Designing a nanobody against a bleomycin resistance protein

Target, a bleomycin resistance protein from Pseudomonadota (possibly one domain of it): MEHAAPLHATIPVLASLDLDESAAFYSGRLGFTVASRTDDYLIATRDGCELHFWLCGERHIAENTSCYARGDVRALHAEFTQRGLVLPPPVERPWGMRELYVHDPHGNLLKFGEQILTP

Starting nanobody: QVQLVESGGGLVQAGGSLRLACIASGRTSSVRYMAWFRQAPGKEREFVAAIFTFTGSTYYGESVKGRFTISRDNAKNTVYLQMNRLKPEDTAVYFCAAGRGTFYKDGKPDKFDFWGQGTQVTVSS

The site on the target combines loop residues (Gly84, Leu85, Val86, Pro88, Pro89, Pro105), helix residues (Phe25, Arg29, Arg59, Glu63, Thr81, Gln82) and strand residues (His103, Asp104, Gly107). All structures and outcomes here are computed predictions, plausible but untested by experiment.

Numbering runs sequentially along each chain, without an antibody scheme. Mutations are always in the nanobody. Each variant is built on and compared with the incumbent, the best design so far.

1. Problem: What does S30T + R100F + Y104R do? In CDR1, Ser30 grazes target Glu63. In CDR3, Arg100 lies against target Arg59, and Tyr104 against target Phe25, Arg29 and Leu85. Solution: The calculation disfavors the variant and finds no reliable pose. An arginine at 104 may be repelled by target Arg29, but the effects of the three mutations cannot be separated.

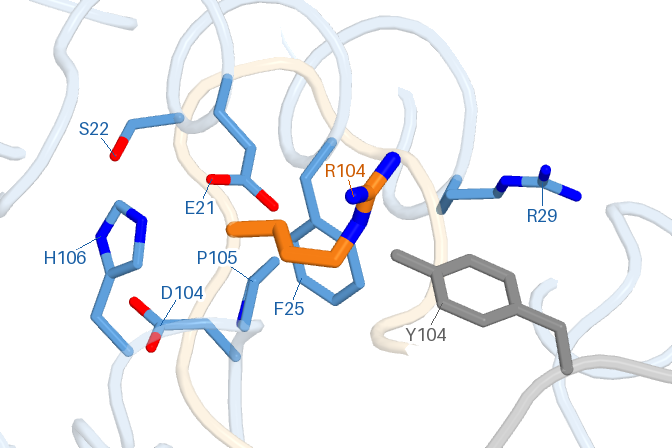
Y104R overlaid on the incumbent's pose near target Phe25, Arg29 and Pro105, with the old side chain gray, the new one orange and target residues blue. The close-ups each come from a single predicted structure, whose polar contacts are dashed; the description keeps to bonds found in a majority of the models.

2. Problem: Phe52, in CDR2, rests on target Val86 and Pro88. How does F52V fare? Solution: It is expected to hurt, and the nanobody can no longer be placed with confidence. Valine is nonpolar too, but is probably too short to cover both target residues as the ring does.

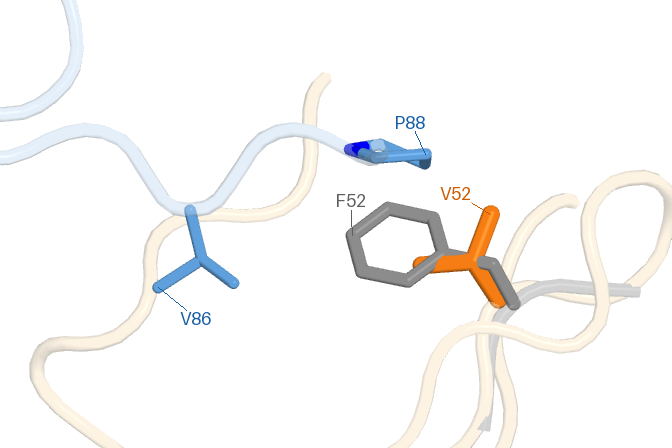
F52V overlaid on the incumbent's pose, with target Val86 and Pro88.

3. Problem: What follows from S57F + Y59R + Y104S? The CDR2 residues Ser57 and Tyr59 touch target Pro88 and Val86 respectively, while Tyr104 meets target Phe25, Arg29 and Leu85. Solution: This combination is disfavored, and its placement is uncertain. Removing two aromatic rings from largely nonpolar contacts is a plausible cause, though the added bulk at 57 could also contribute.

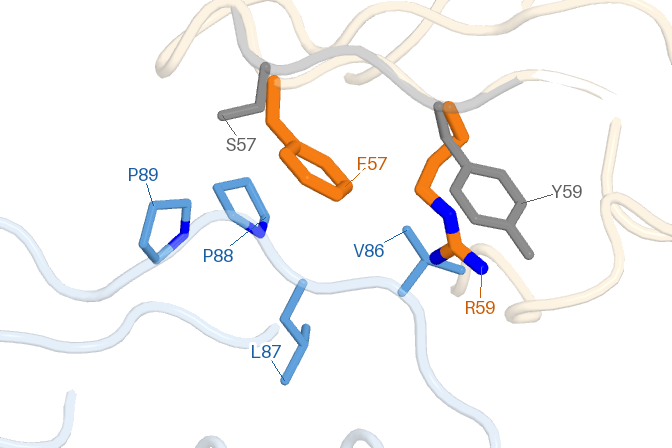
S57F + Y59R overlaid on the incumbent's pose, with target Val86, Leu87, Pro88 and Pro89.

4. Problem: Phe52 and Ser57 share target Pro88. Phe52 also touches target Val86, as does CDR3's Phe103, which forms a backbone-to-backbone hydrogen bond with it. What is the effect of F52D + S57V + F103W? Solution: The calculation disfavors it, giving no dependable complex. Aspartate would be costly to bury on this nonpolar patch, and tryptophan may crowd position 103, but neither is tested alone.

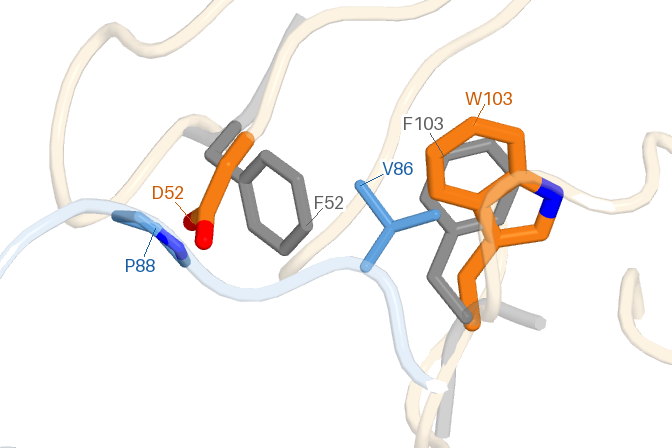
F103W + F52D overlaid on the incumbent's pose, with target Val86 and Pro88.

5. Problem: How does F52W + F103L + K105V compare? Phe52 covers target Val86 and Pro88, and Phe103 pairs with target Val86. CDR3's Lys105 touches target Thr81, Gly84 and Val86, hydrogen bonding to the backbones of the first two. Solution: The prediction is essentially unchanged, so the incumbent stays. Trp52 and Leu103 keep their predecessors' contacts. Val105 loses target Thr81 but retains the rest, including the main-chain bond to Gly84, which needs no particular side chain. Gains and losses could be cancelling.

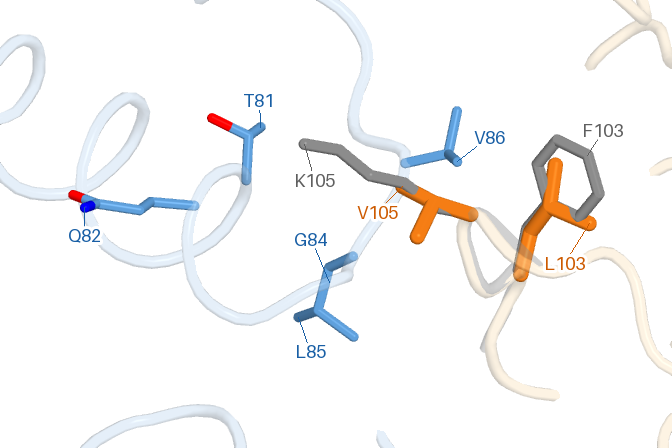
K105V + F103L, with target Thr81, Gly84 and Val86.

6. Problem: Thr55, in CDR2, sits against target Pro88. What does T55S change? Solution: It is favored by the calculation and becomes the incumbent. Ser55 still touches target Pro88, so that contact does not explain the gain. Shedding a methyl group may let the loop settle more comfortably.

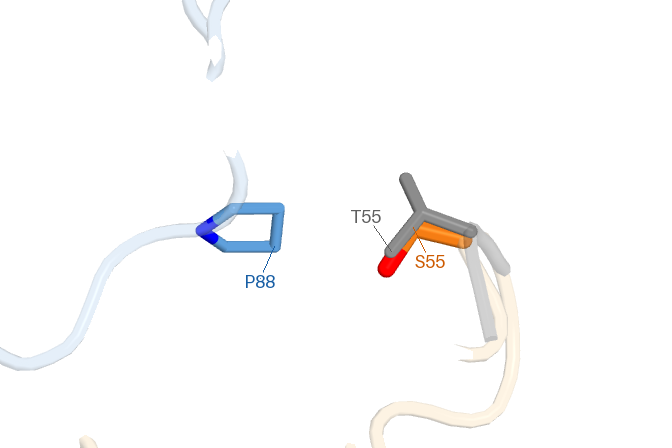
T55S, with target Pro88.

7. Problem: Arg100 lies against target Arg59, bringing two positive charges close together. What happens with R100I? Solution: The mutation is expected to hurt greatly, and no convincing pose remains. Arginines can stack despite their like charges, and a short, branched isoleucine may be unable to replace that contact. Arg100 might also support the shape of CDR3.

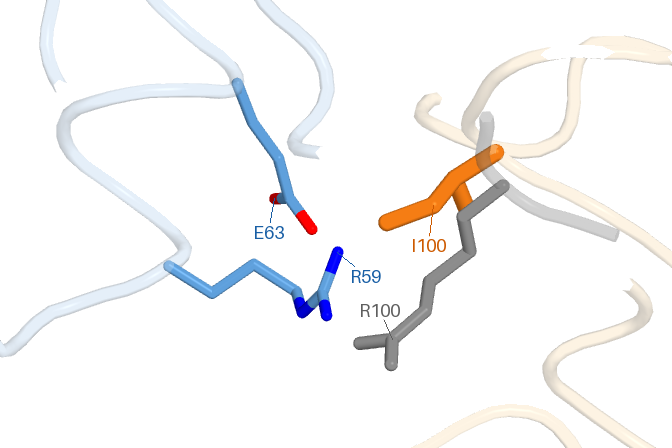
R100I, with target Arg59 and Glu63.

8. Problem: What is predicted for S30V + F52M + Y59R? Ser30 brushes target Glu63, and Phe52 covers target Val86 and Pro88. Tyr59 touches target Val86 and, in this incumbent, hydrogen bonds to the backbone of target Leu87. Solution: The variant is strongly disfavored, with no trustworthy binding position. Trading two rings for flexible chains, one of them charged, may loosen the packing on target Val86, although S30V could share responsibility.

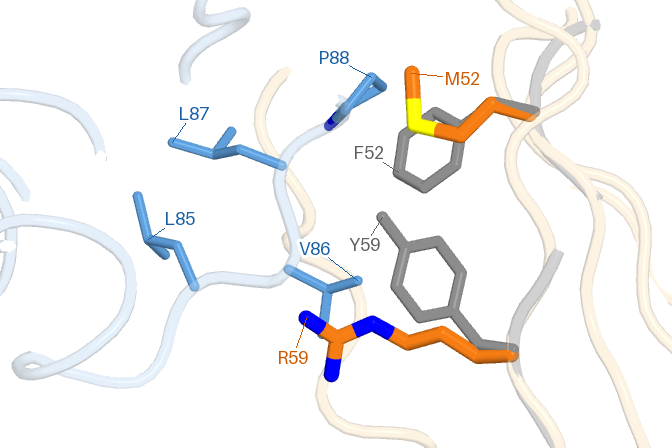
Y59R + F52M overlaid on the incumbent's pose, with target Leu85, Val86, Leu87 and Pro88.

9. Problem: Phe52 and Phe103 both meet target Val86, and Tyr104 now rests on target Arg29 and Leu85. Where does F52G + F103L + Y104D lead? Solution: It is expected to hurt badly, leaving the pose unresolved. Leu103 was accommodated in variant 5, so the missing rings at 52 and 104 are likelier causes. Any attraction between Asp104 in the nanobody and target Arg29 is not enough to rescue the variant.

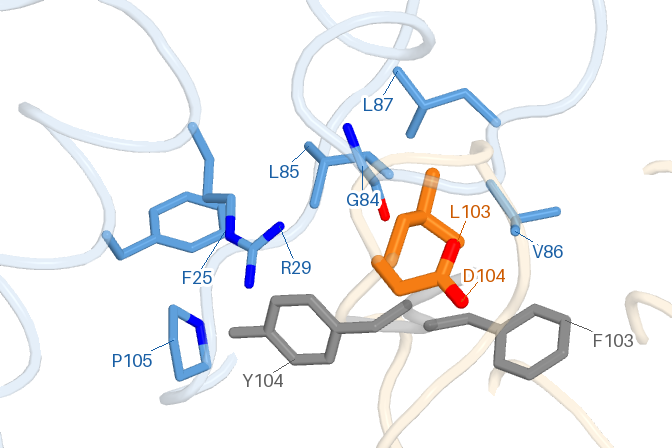
Y104D + F103L overlaid on the incumbent's pose, with target Phe25, Arg29, Leu85 and Val86.

10. Problem: What does Y104N do by itself, given that Tyr104 contacts target Arg29 and Leu85? Solution: The calculation disfavors it heavily and cannot settle on a pose. This isolates position 104. A small polar amide probably cannot replace the broad ring, which suits both a leucine and the long side chain of an arginine.

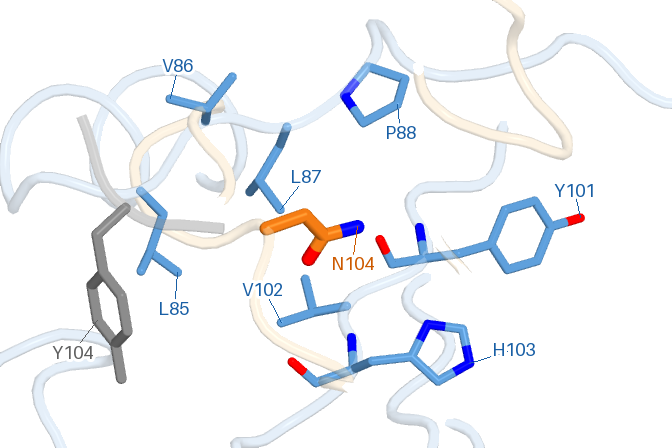
Y104N overlaid on the incumbent's pose, with target Leu85, Val86, Tyr101 and His103.

11. Problem: Ser57 touches target Pro88, and Phe103 pairs with target Val86. CDR3's Thr102 meets target Phe25 and hydrogen bonds to the backbone of target His103. How does S57N + T102E + F103D fare? Solution: A large setback is predicted, with no credible placement. Two neighboring carboxylates would have to shed water against nonpolar surfaces, near the acidic target Asp104. That is a reasonable explanation, but the part played by S57N is unknown.

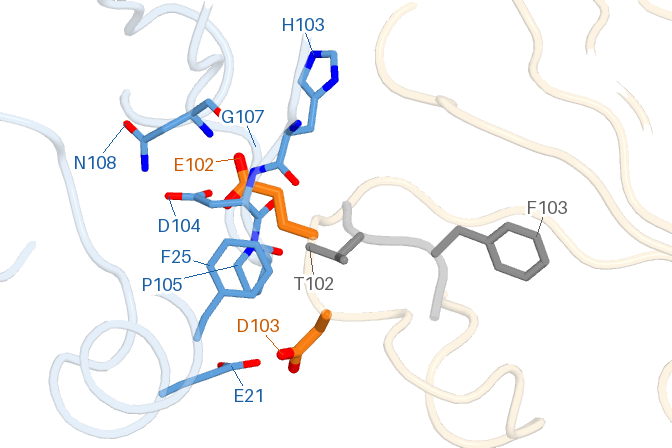
T102E + F103D overlaid on the incumbent's pose, with target Phe25, His103, Asp104 and Pro105.

12. Problem: Phe103 contacts target Val86 through both packing and a main-chain hydrogen bond. What is the effect of F103L alone? Solution: It is strongly favored, and this variant takes over as the incumbent. Leu103 keeps both interactions. Elsewhere, Thr102 gains a hydrogen bond to the backbone of target Asp104, while Tyr59 loses its bond to target Leu87. The smaller nonpolar side chain may let CDR3 seat better. The other mutations in variant 5 may have masked this benefit, though that variant also lacked Ser55.

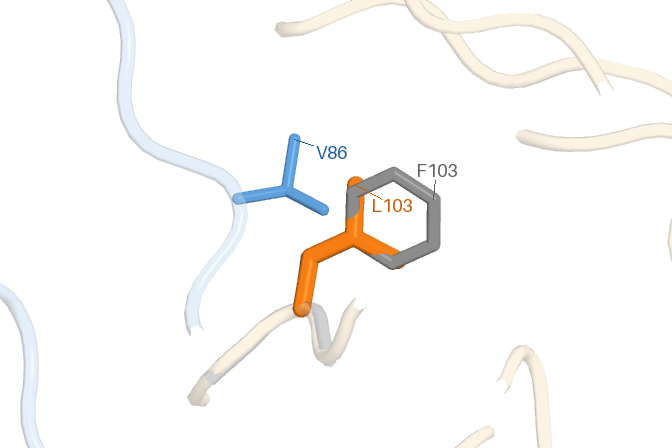
F103L, with target Val86.

13. Problem: Asp110, in CDR3, makes no lasting contact with the target. What does D110S do? Solution: The calculation is about indifferent, and the incumbent is retained. Ser110 also stays clear of the target, which suggests that this charge matters little to the interface.

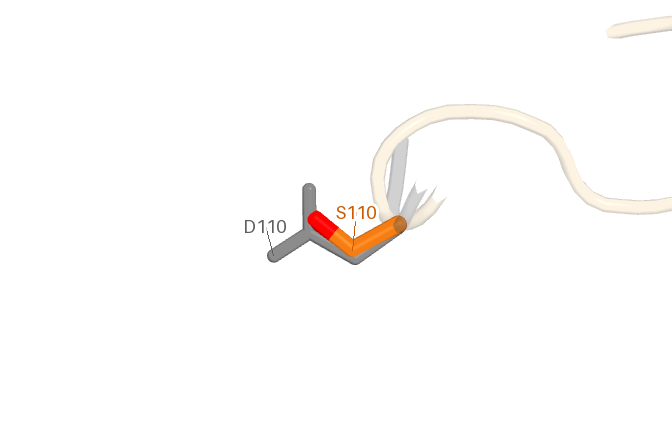
D110S, with no target residue near enough to draw.

14. Problem: What comes of F52Y + L103Y + Y104R? Phe52 covers target Val86 and Pro88, Leu103 pairs with target Val86, and Tyr104 touches target Phe25, Arg29 and Leu85. Solution: The set is expected to hurt severely, and the modelled pose becomes unreliable. It restores a ring where leucine was preferred and removes one at 104, as Y104N did. Either could be responsible, and Tyr52 cannot be judged separately.

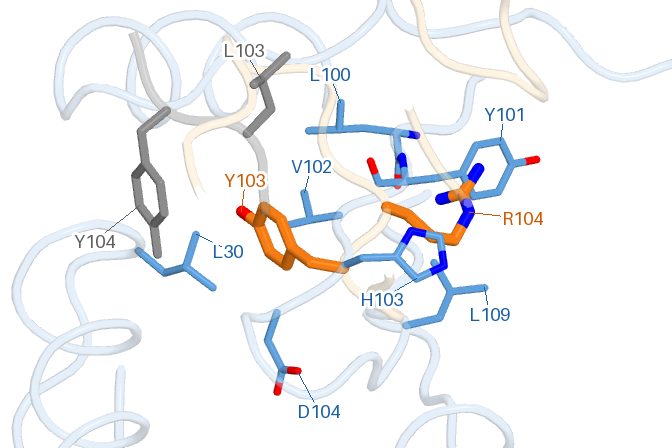
L103Y + Y104R overlaid on the incumbent's pose, with target Tyr101, Val102, His103 and Asp104.

15. Problem: Tyr33 in CDR1 and Lys111 in CDR3 have no stable target contacts. Thr102 touches target Phe25 and hydrogen bonds to the backbones of target His103 and Asp104. How does Y33F + T102V + K111D compare? Solution: The calculation favors it, and all three mutations enter the incumbent. Val102 gives up those hydrogen bonds and nestles against target Phe25, Asp104 and Pro105, while Phe33 and Asp111 make no steady contact. Valine has threonine's shape with a methyl for the hydroxyl, which may suit this largely nonpolar spot. Indirect effects of the other two mutations remain possible.

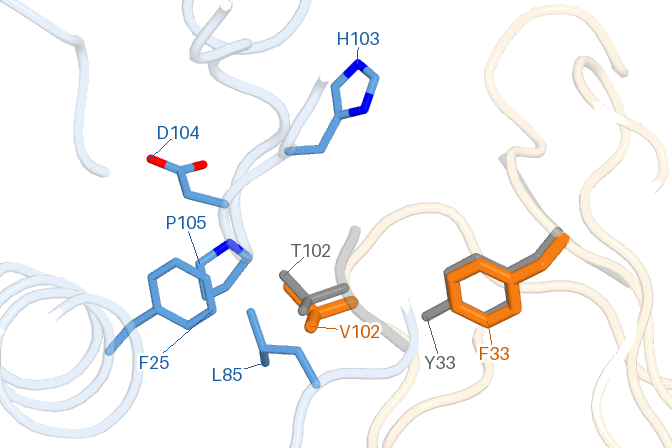
T102V + Y33F, with target Phe25, His103, Asp104 and Pro105.

16. Problem: Met34 in CDR1, Gly56 in CDR2 and Asp110 in CDR3 all lack persistent target contacts. What does M34T + G56D + D110S do? Solution: The predicted result is about level, so these mutations are not carried forward. None of the new side chains engages the target steadily, which fits the lack of change.

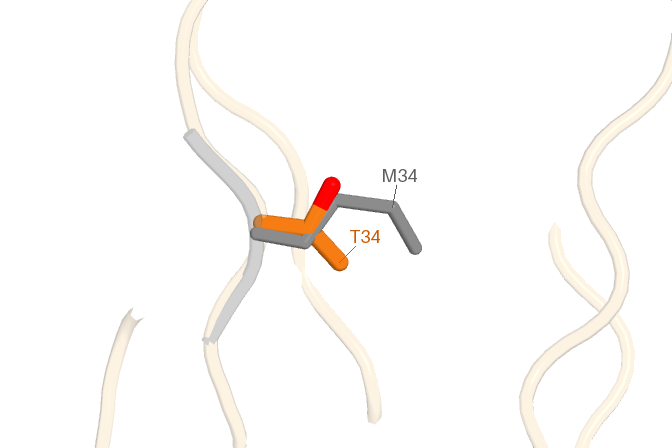
M34T, with no target residue near enough to draw.

The best design is variant 15, carrying Y33F + T55S + T102V + F103L + K111D. The calculation favors it strongly over the start and predicts its interface with confidence.

Final nanobody: QVQLVESGGGLVQAGGSLRLACIASGRTSSVRFMAWFRQAPGKEREFVAAIFTFSGSTYYGESVKGRFTISRDNAKNTVYLQMNRLKPEDTAVYFCAAGRGVLYKDGKPDDFDFWGQGTQVTVSS

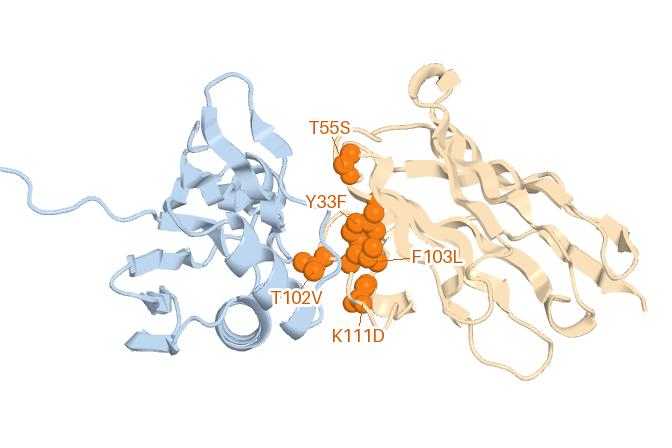
The final complex, with the target pale blue, the nanobody pale orange and side chains that differ from the start as orange spheres.

What does this target want from a binder? The predictions favor a CDR3 that pairs its backbone with the target loop, through nanobody position 103 to target Val86 and position 105 to target Gly84. Leucine is preferred to phenylalanine at 103, and Tyr104 supplies a ring against target Phe25, Arg29 and Leu85. Valine suits 102 and lysine at 105 reaches target Thr81, though neither position is tested alone. Arg100 is worth keeping beside target Arg59 despite the like charge, and the unvaried Arg32 hydrogen bonds to target His103.

In CDR2, the predictions favor an aromatic ring at 52 over target Val86 and Pro88, and serine over threonine at 55. Ser57 and Tyr59 complete that patch and are replaced only in disfavored combinations. The clearest things to avoid are valine at 52, isoleucine at 100 and asparagine at 104. On weaker evidence from combined mutations, charged side chains facing the target's nonpolar patches are also expected to hurt.